# Mutating a nanobody against FliW

The target is the flagellar assembly protein FliW.

Target sequence: MSAIRFVSPPPGLEPLADFELSPVDGAAGLFTLASAERPEIRLFTLDAERHLPGYSPELPDDRAVELGIETADQAQLLVVVTPSLQGSTVNLLAPVIVNRLTGAALQLVLDDDAFPVRAELAALAGA

Starting nanobody, numbered sequentially rather than by an antibody scheme: EVQLVESGGGVVQPGGSLRLSCVASRITEPILVMAWYRQTPGNQRDWLATIFLDGTAFYADSVKGRFTVSRDNAKNTVYLQMNSLRPEDTALYYCRDELRDYWGQGTLVTVSS

Co-folded model of the target and the binder:
């Protein structure tokens, strides 16, 4: 598990900024992201590098500076899963970007409307 | 608070099958993300599979093709169907509510001749 600090609270979770990122042990690219302040607030996330080949949203330079990210390999991209009876989804429009070295993070709403807010989770599990 | 109880463990010969159950009780809302783990003495717990509310599932490479996770939401129950069992599958098997961080007590599976 690693400490995550959002430089600004994720949208909808204000004022929460301190989180813990925990791998699902042995599960490549599956993580829980839990508030250190309100531990009942937990999100299930996927590492985009492992589960979404070809998903390479641009990180604006001002956001990279804010996160202290100097090279692309410092950035970890996580996408949030929303479990649902009607079909679980992943939010590709608003990835969580984490500086691997420091734990600084931001949930970035992308400007490119080609990225869906509700992509089908089942399409990823089949790959 | 949530209570998870595993069952269905037992002794089986190599190549055999078992079906484990994980029943959730004392819940006011459905279990959104449930997972199965196993543990051998002296080792950390190994993840096996995760199942989401809609039945979407992810599997560890070591069990893919042999184990199937499923759920019956009306019964608040998640299942692990284990086929083609091997001696190395001998372990204590746990279910976990991944988002509420609750664990069951485990059910023992022994694969031996």
């Amino acid at each position: 598990m690693s400490a995550i600090r959002f430089v600004s609270p994720p949208p909808g979770l204000e004022p929460l900024a301190d989180f813990e990122l925990s791998p699902v042990d042995g599960a490549a690219g599956l993580f829980t992201l839990a508030s250190a302040e309100r531990p009942e607030i937990r999100l299930f996330t996927l590492d985009a590098e492992r589960h979404l080949p070809g998903y390479s949203p641009e990180l604006p330079d001002d956001r990279a500076v804010e996160l202290g990210i100097e090279t692309a390999d410092q950035a970890q991209l996580l996408v949030v899963v929303t479990p649902s009876l009607q079909g679980s989804t992943v939010n590709l429009l608003a990835p969580v970007i984490v500086n691997r070295l420091t734990g600084a993070a931001l949930q970035l709403v992308l400007d490119d409307d080609a990225f869906p807010v509700r992509a089908e989770l089942a399409a990823l599990a089949g790959a | 608070e949530v209570q998870l109880v595993e069952s269905g463990g037992g002794v089986v010969q190599p190549g055999g099958s078992l079906r484990l159950s994980c029943v959730a009780s004392r819940i006011t809302e459905p279990i959104l993300v449930m997972a199965w783990y196993r543990q051998t003495p002296g080792n950390q717990r190994d993840w096996l599979a995760t199942i989401f509310l809609d039945g979407t599932a992810f599997y560890a490479d070591s069990v893919k093709g042999r184990f199937t996770v499923s759920r019956d939401n009306a019964k608040n129950t998640v299942y692990l169907q284990m086929n083609s069992l091997r001696p190395e599958d001998t372990a204590l098997y746990y279910c976990r509510d991944e988002l509420r961080d609750y664990w069951g007590q485990g059910t023992l599976v022994t694969v031996s001749s």

Every structure and binding outcome here is computed, not measured.

## Round 1: F52→L/D54→E

Both mutations fall in the binder's CDR2. F52 contacts target F44, V81, P83 and L121, while D54 lies against target G87 and S88 and hydrogen-bonds to S88.

Prediction for F52→L/D54→E versus the starting design: better binding.

L52 keeps only the F44 contact. E54 retains the aspartate's interactions and adds target L85, plausibly through its longer reach. Binder W47 trades target A27 for D25 and A28 but loses its backbone hydrogen bond to D25, and binder T56 leaves target L121. Neither mutation can be credited alone. This variant becomes the reference.

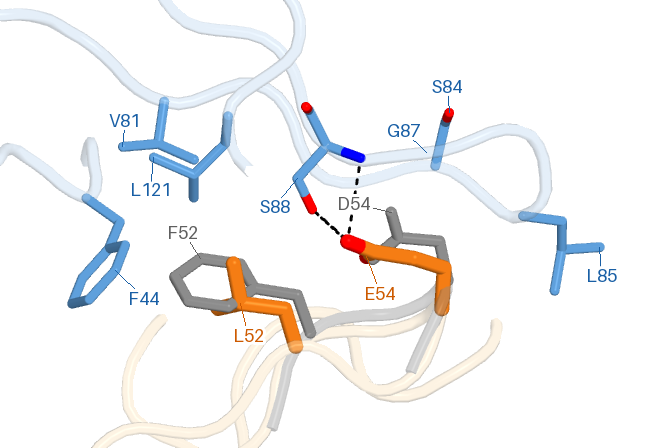
F52→L/D54→E near target F44, V81, L85 and S88, with old side chains gray, new ones orange and target residues blue. In every panel, a dashed line is a polar contact in that particular model; a bond that most other predictions lack is treated as absent in the text.

## Round 2: V33→E/F58→S

V33 in CDR1 touches target F44, and F58 in CDR2 rests against target L30 and H51.

If V33→E/F58→S is made, the binder is predicted to bind far worse.

The variant cannot be placed reliably, so its contacts are unknown. A charge beside F44 and the loss of an aromatic ring could each disrupt hydrophobic packing. The reference stays.

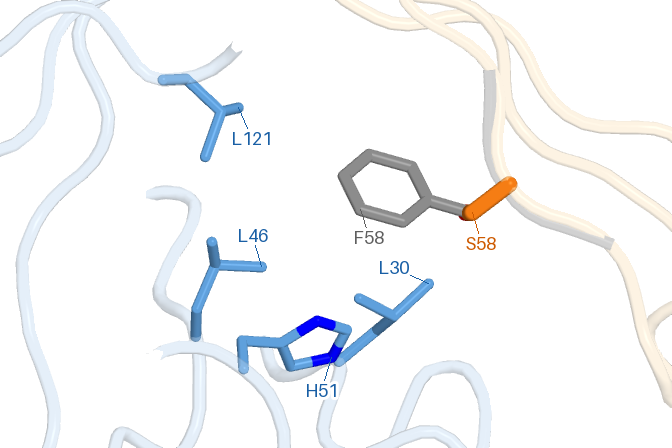
F58→S overlaid on the reference pose, near target L30, L46, H51 and L121.

## Round 3: L32→F/F58→I

L32 in CDR1 contacts target P83, while binder F58 covers target L30 and H51.

Here L32→F/F58→I is examined. Predicted binding is greatly diminished.

No trustworthy complex emerges. Both replacements are hydrophobic, which suggests that shape also matters: phenylalanine may be too bulky at 32, or isoleucine a poor substitute for a flat ring at 58. Both are dropped.

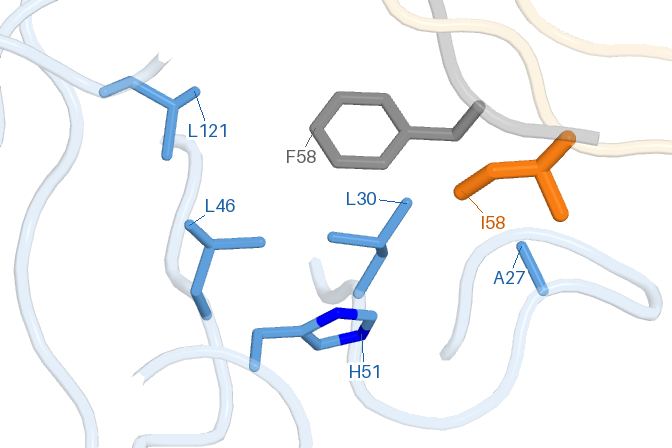
F58→I among target A27, L30, L46 and H51.

## Round 4: L53→F/E54→S

These CDR2 neighbours face one target loop. L53 touches its S84 and L85, and E54 meets its L85, G87 and S88, hydrogen-bonding to the last.

Variant L53→F/E54→S gives a large loss of predicted affinity.

The binding geometry is unresolved. Serine may be too short to reach S88, and phenylalanine may crowd the loop. The reference holds.

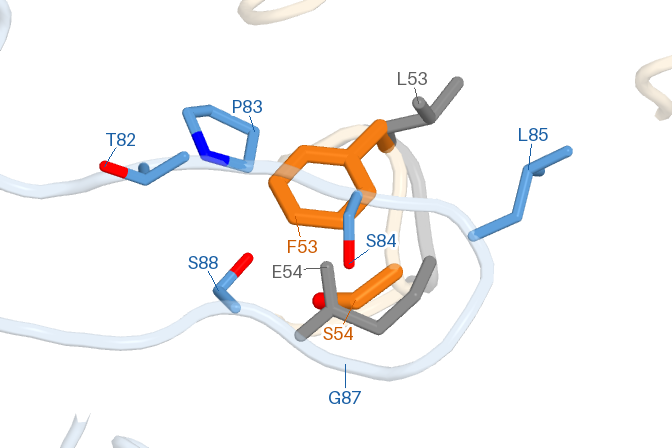
L53→F/E54→S superimposed on the reference pose, beside target S84, L85, G87 and S88.

## Round 5: R96→E/D101→E

In CDR3, R96 sits close to the similarly charged target R42, and D101 touches that same arginine.

Predicted affinity after R96→E/D101→E: reduced.

E101 forms a salt bridge with R42, while E96 makes no consistent target contact. Binder E98 loses its backbone hydrogen bond to R42, and binder W47 swaps target D25 and A28 for A27. The charges look more complementary, but small shifts elsewhere may outweigh that benefit. Neither mutation is kept.

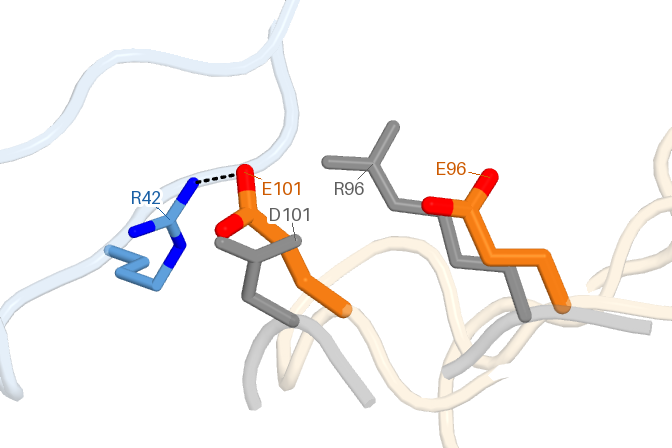
R96→E/D101→E around target R42.

## Round 6: V33→R/D101→N

Binder V33 lies against target F44, and binder D101 against target R42.

Prediction for V33→R/D101→N versus the reference: far worse binding.

The model offers no dependable arrangement. As in round 2, a long charged residue replaces valine, so this site may need something compact and nonpolar. Removing the negative charge near R42 could also contribute. The reference is unchanged.

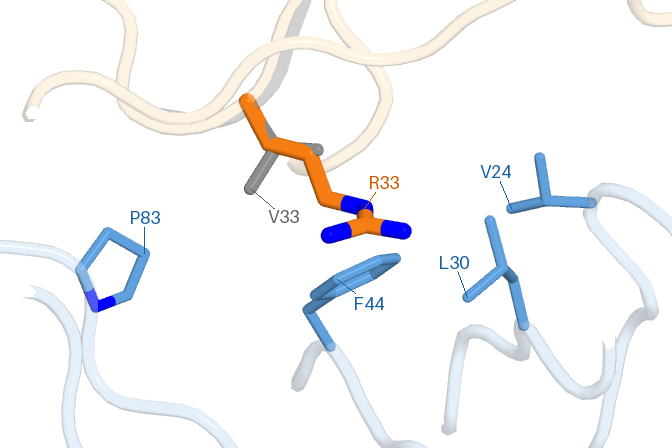
V33→R overlaid on the reference pose, with target V24, L30, F44 and P83.

## Round 7: L53→P/F58→L

Within CDR2, L53 contacts target S84 and L85, and F58 contacts target L30 and H51.

With L53→P/F58→L, the binder is expected to bind much more weakly.

Its position on FliW is uncertain. Proline may distort the CDR2 backbone, and leucine, like serine and isoleucine before it, lacks the broad ring of F58. The pair is discarded.

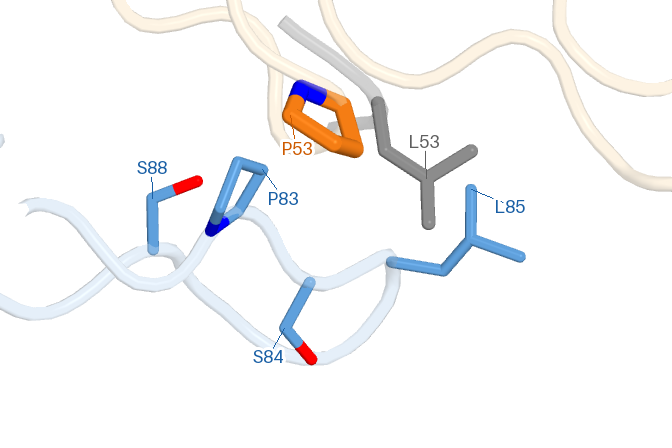
L53→P beside target P83, S84, L85 and S88.

## Round 8: T50→S/D101→E

T50 in CDR2 only grazes target V24, L30 and F44. Binder D101 touches target R42.

Here T50→S/D101→E is tested, and modelled binding is sharply diminished.

No reliable complex results, and the old contacts do not explain so large a drop. D101→E still allows a defined complex in round 5, which casts suspicion on T50→S without isolating it. The reference stays.

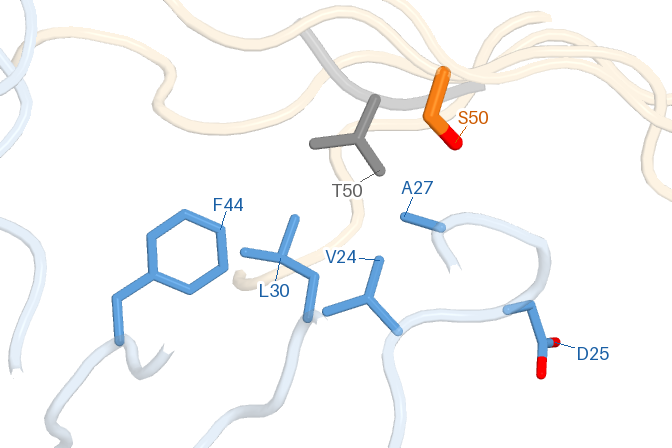
T50→S near target V24, L30 and F44.

## Round 9: L32→G/L53→H

Both binder leucines meet the same target loop, L32 at P83 and L53 at S84 and L85.

Variant L32→G/L53→H shows a steep loss of predicted affinity.

The new contacts cannot be assigned. Glycine removes a side chain and may loosen CDR1, while histidine is more polar than leucine, so the loop probably loses nonpolar cover. Neither is carried forward.

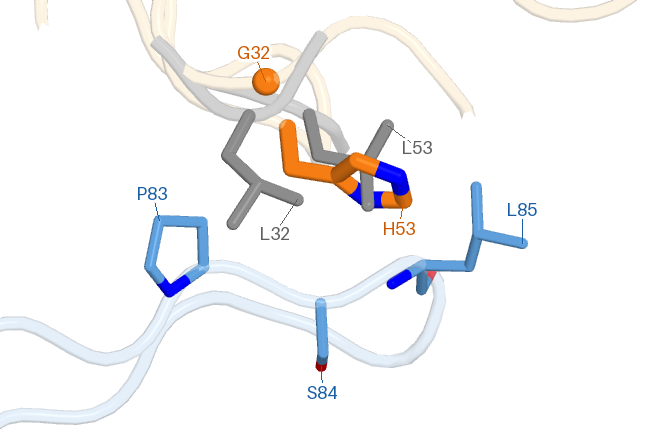
L32→G/L53→H placed on the reference pose, with target P83, S84 and L85.

## Round 10: L52→D/R96→V

Binder L52 touches target F44, and binder R96 lies near the positive charge of target R42.

Computed affinity after L52→D/R96→V: greatly reduced.

The prediction settles on no clear binding mode. Burying aspartate against F44 is likely costly, and any relief of repulsion at 96 fails to compensate. The reference stands.

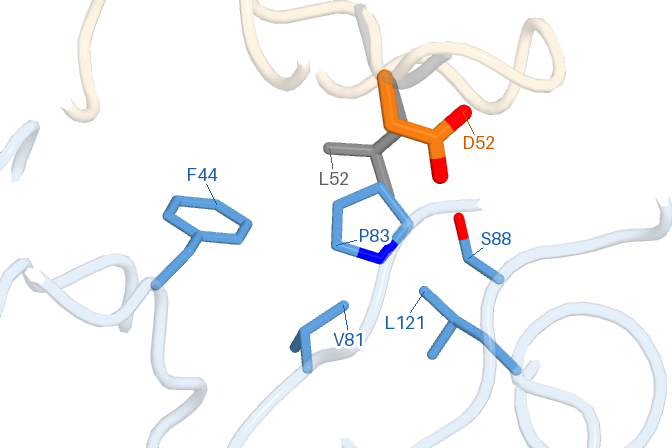
L52→D overlaid on the reference pose, among target F44, V81, P83 and L121.

## Round 11: E54→H/R96→D

Binder E54 contacts target L85 and G87 and hydrogen-bonds to target S88. Binder R96 neighbours target R42.

Prediction for E54→H/R96→D versus the reference: much weaker binding.

The complex is too uncertain to inspect. Histidine may not reproduce the bonds to S88. Glutamate, valine and aspartate at 96 have now all accompanied losses, so the arginine may have a structural role, although it never changes alone. Both mutations are dropped.

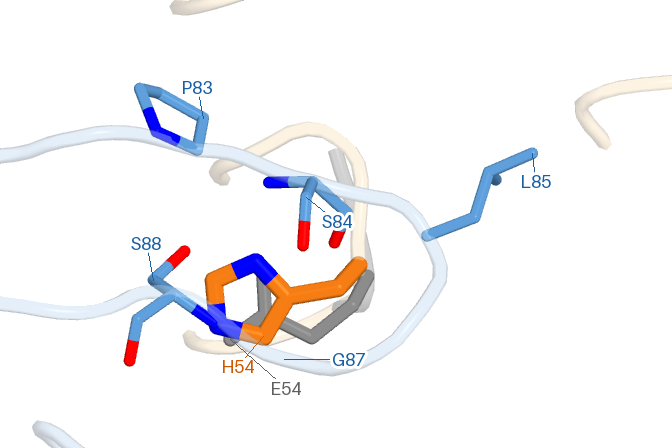
E54→H superimposed on the reference pose, near target L85, G87 and S88.

## Round 12: E98→W/D101→E

In CDR3, E98 touches target V24 and makes a backbone hydrogen bond to target R42, which binder D101 also contacts.

If E98→W/D101→E is made, binding is predicted to be far worse.

No credible placement is found. Tryptophan's bulk may push CDR3 away from R42, though D101→E also appears in two earlier losses and may share the blame. The reference is retained.

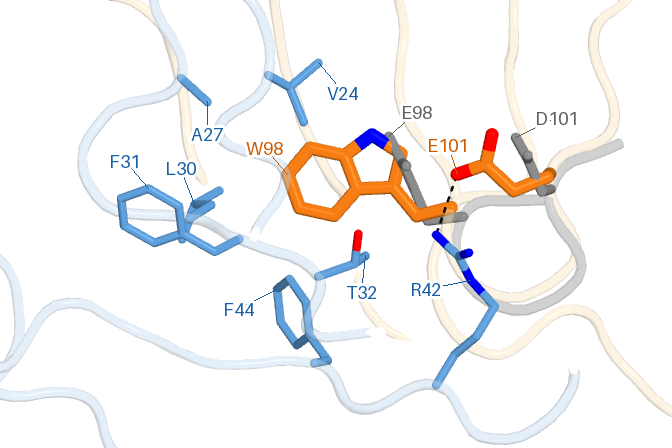
E98→W/D101→E with target V24, T32, R42 and F44.

## Round 13: L53→K/L99→Q

Binder L53 meets target S84 and L85. L99 in CDR3 lies along target R42, L43 and F44, with a backbone hydrogen bond to R42.

Here L53→K/L99→Q is examined. Expected binding is severely diminished.

The interface cannot be modelled with confidence. Both sites exchange leucine for a polar or charged side chain, probably weakening two separate patches of packing. Neither is kept.

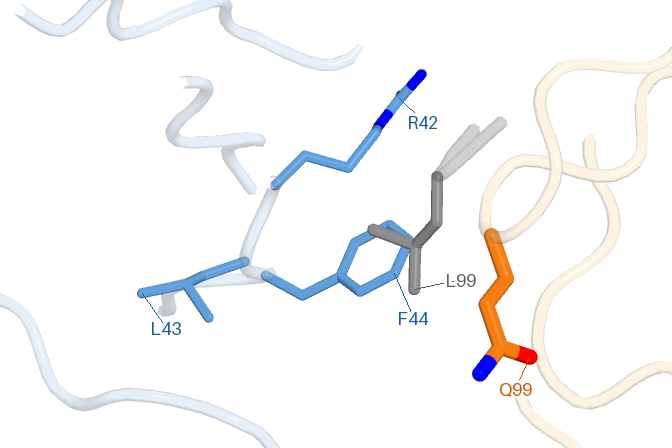
L99→Q alongside target R42, L43 and F44.

## Round 14: L32→F/E98→T

Binder L32 contacts target P83. Binder E98 contacts target V24 and has a backbone hydrogen bond to target R42.

Variant L32→F/E98→T brings a large predicted affinity loss.

The binder adopts a different pose, in which F32 reaches target L30, F44, V81 and P83, while T98 only brushes target V24 and D25. The ring may favor this hydrophobic patch at the expense of the wider interface, so richer contacts at one residue need not mean a better design. The reference stays.

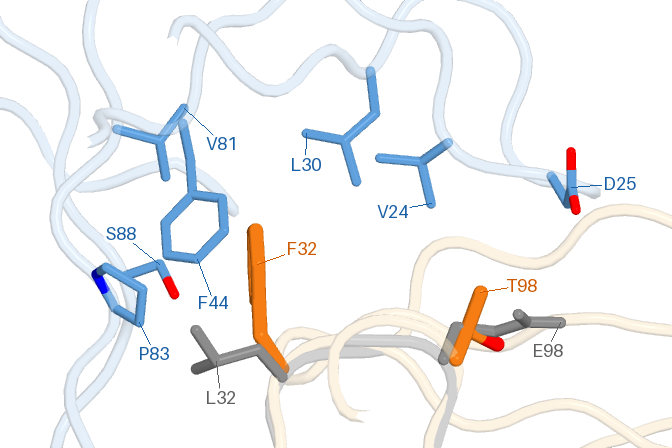
L32→F/E98→T with the old binder laid onto the new pose, near target V24, L30, F44, V81 and P83.

## Round 15: V33→A/L99→D

Binder V33 and L99 both touch target F44, and L99 also engages target R42 and L43.

Modelled affinity after V33→A/L99→D: sharply reduced.

No dependable structure is available. Aspartate might pair with R42, but both mutations strip nonpolar surface from around F44, which likely matters more. The pair is set aside.

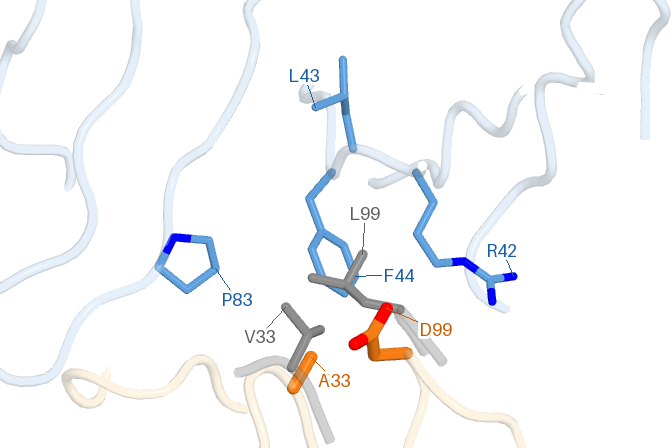
V33→A/L99→D around target R42, L43, F44 and P83.

## Round 16: E29→D/L53→I

E29 in CDR1 has no persistent contact with FliW. Binder L53 touches target S84 and L85.

Prediction for E29→D/L53→I versus the reference: better binding.

I53 keeps both contacts and adds target P83, while D29 still makes no steady contact. Binder T56 regains target L121, although binder E54 loses target G87 and binder L99 loses its backbone hydrogen bond to target R42. Isoleucine's branching may fit the loop more closely, but an indirect effect of D29 cannot be excluded. This variant becomes the reference.

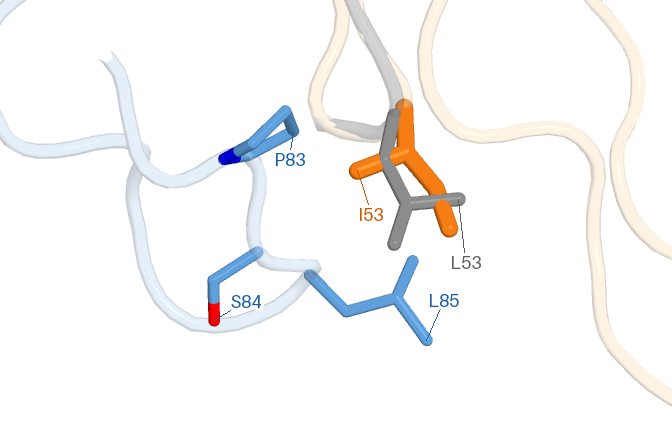
L53→I beside target P83, S84 and L85.

## The design with E29→D/F52→L/L53→I/D54→E

The best design combines rounds 1 and 16. It has a confidently modelled interface and is predicted to bind far better than the start.

Final sequence: EVQLVESGGGVVQPGGSLRLSCVASRITDPILVMAWYRQTPGNQRDWLATILIEGTAFYADSVKGRFTVSRDNAKNTVYLQMNSLRPEDTALYYCRDELRDYWGQGTLVTVSS

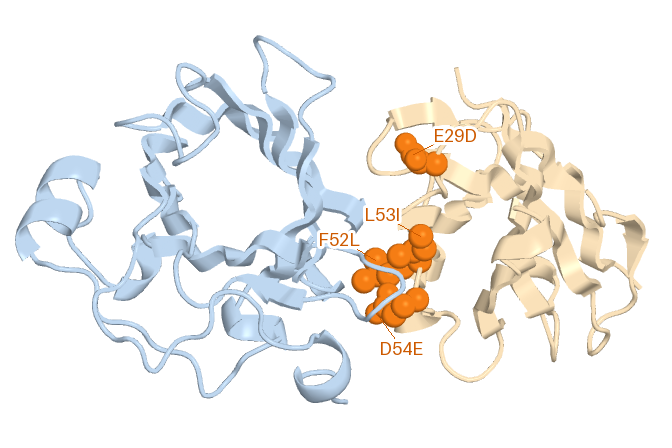
The whole final complex, with FliW pale blue, the binder pale orange and side chains that differ from the start as orange spheres.

## What the predictions favor against FliW

The predictions favor aliphatic side chains around target F44, supplied by binder V33, L52 and L99. Beside them, the binder's aromatic W47 and F58 cover target L30 and nearby residues, and binder T56 meets target L121. The target loop from P83 to S88 appears to suit branched hydrophobic residues at binder 32 and 53, plus a glutamate at 54 that hydrogen-bonds to S88. Around target R42, the favored binder set remains R96, E98 and D101.

Because mutations come in pairs, these preferences are inferences. The predictions argue against charges beside target F44, removing the ring at binder 58, enlarging or emptying position 32, and placing aromatic, charged or proline residues at 53. They also caution against matching charges to target R42 without checking what the rest of the interface loses.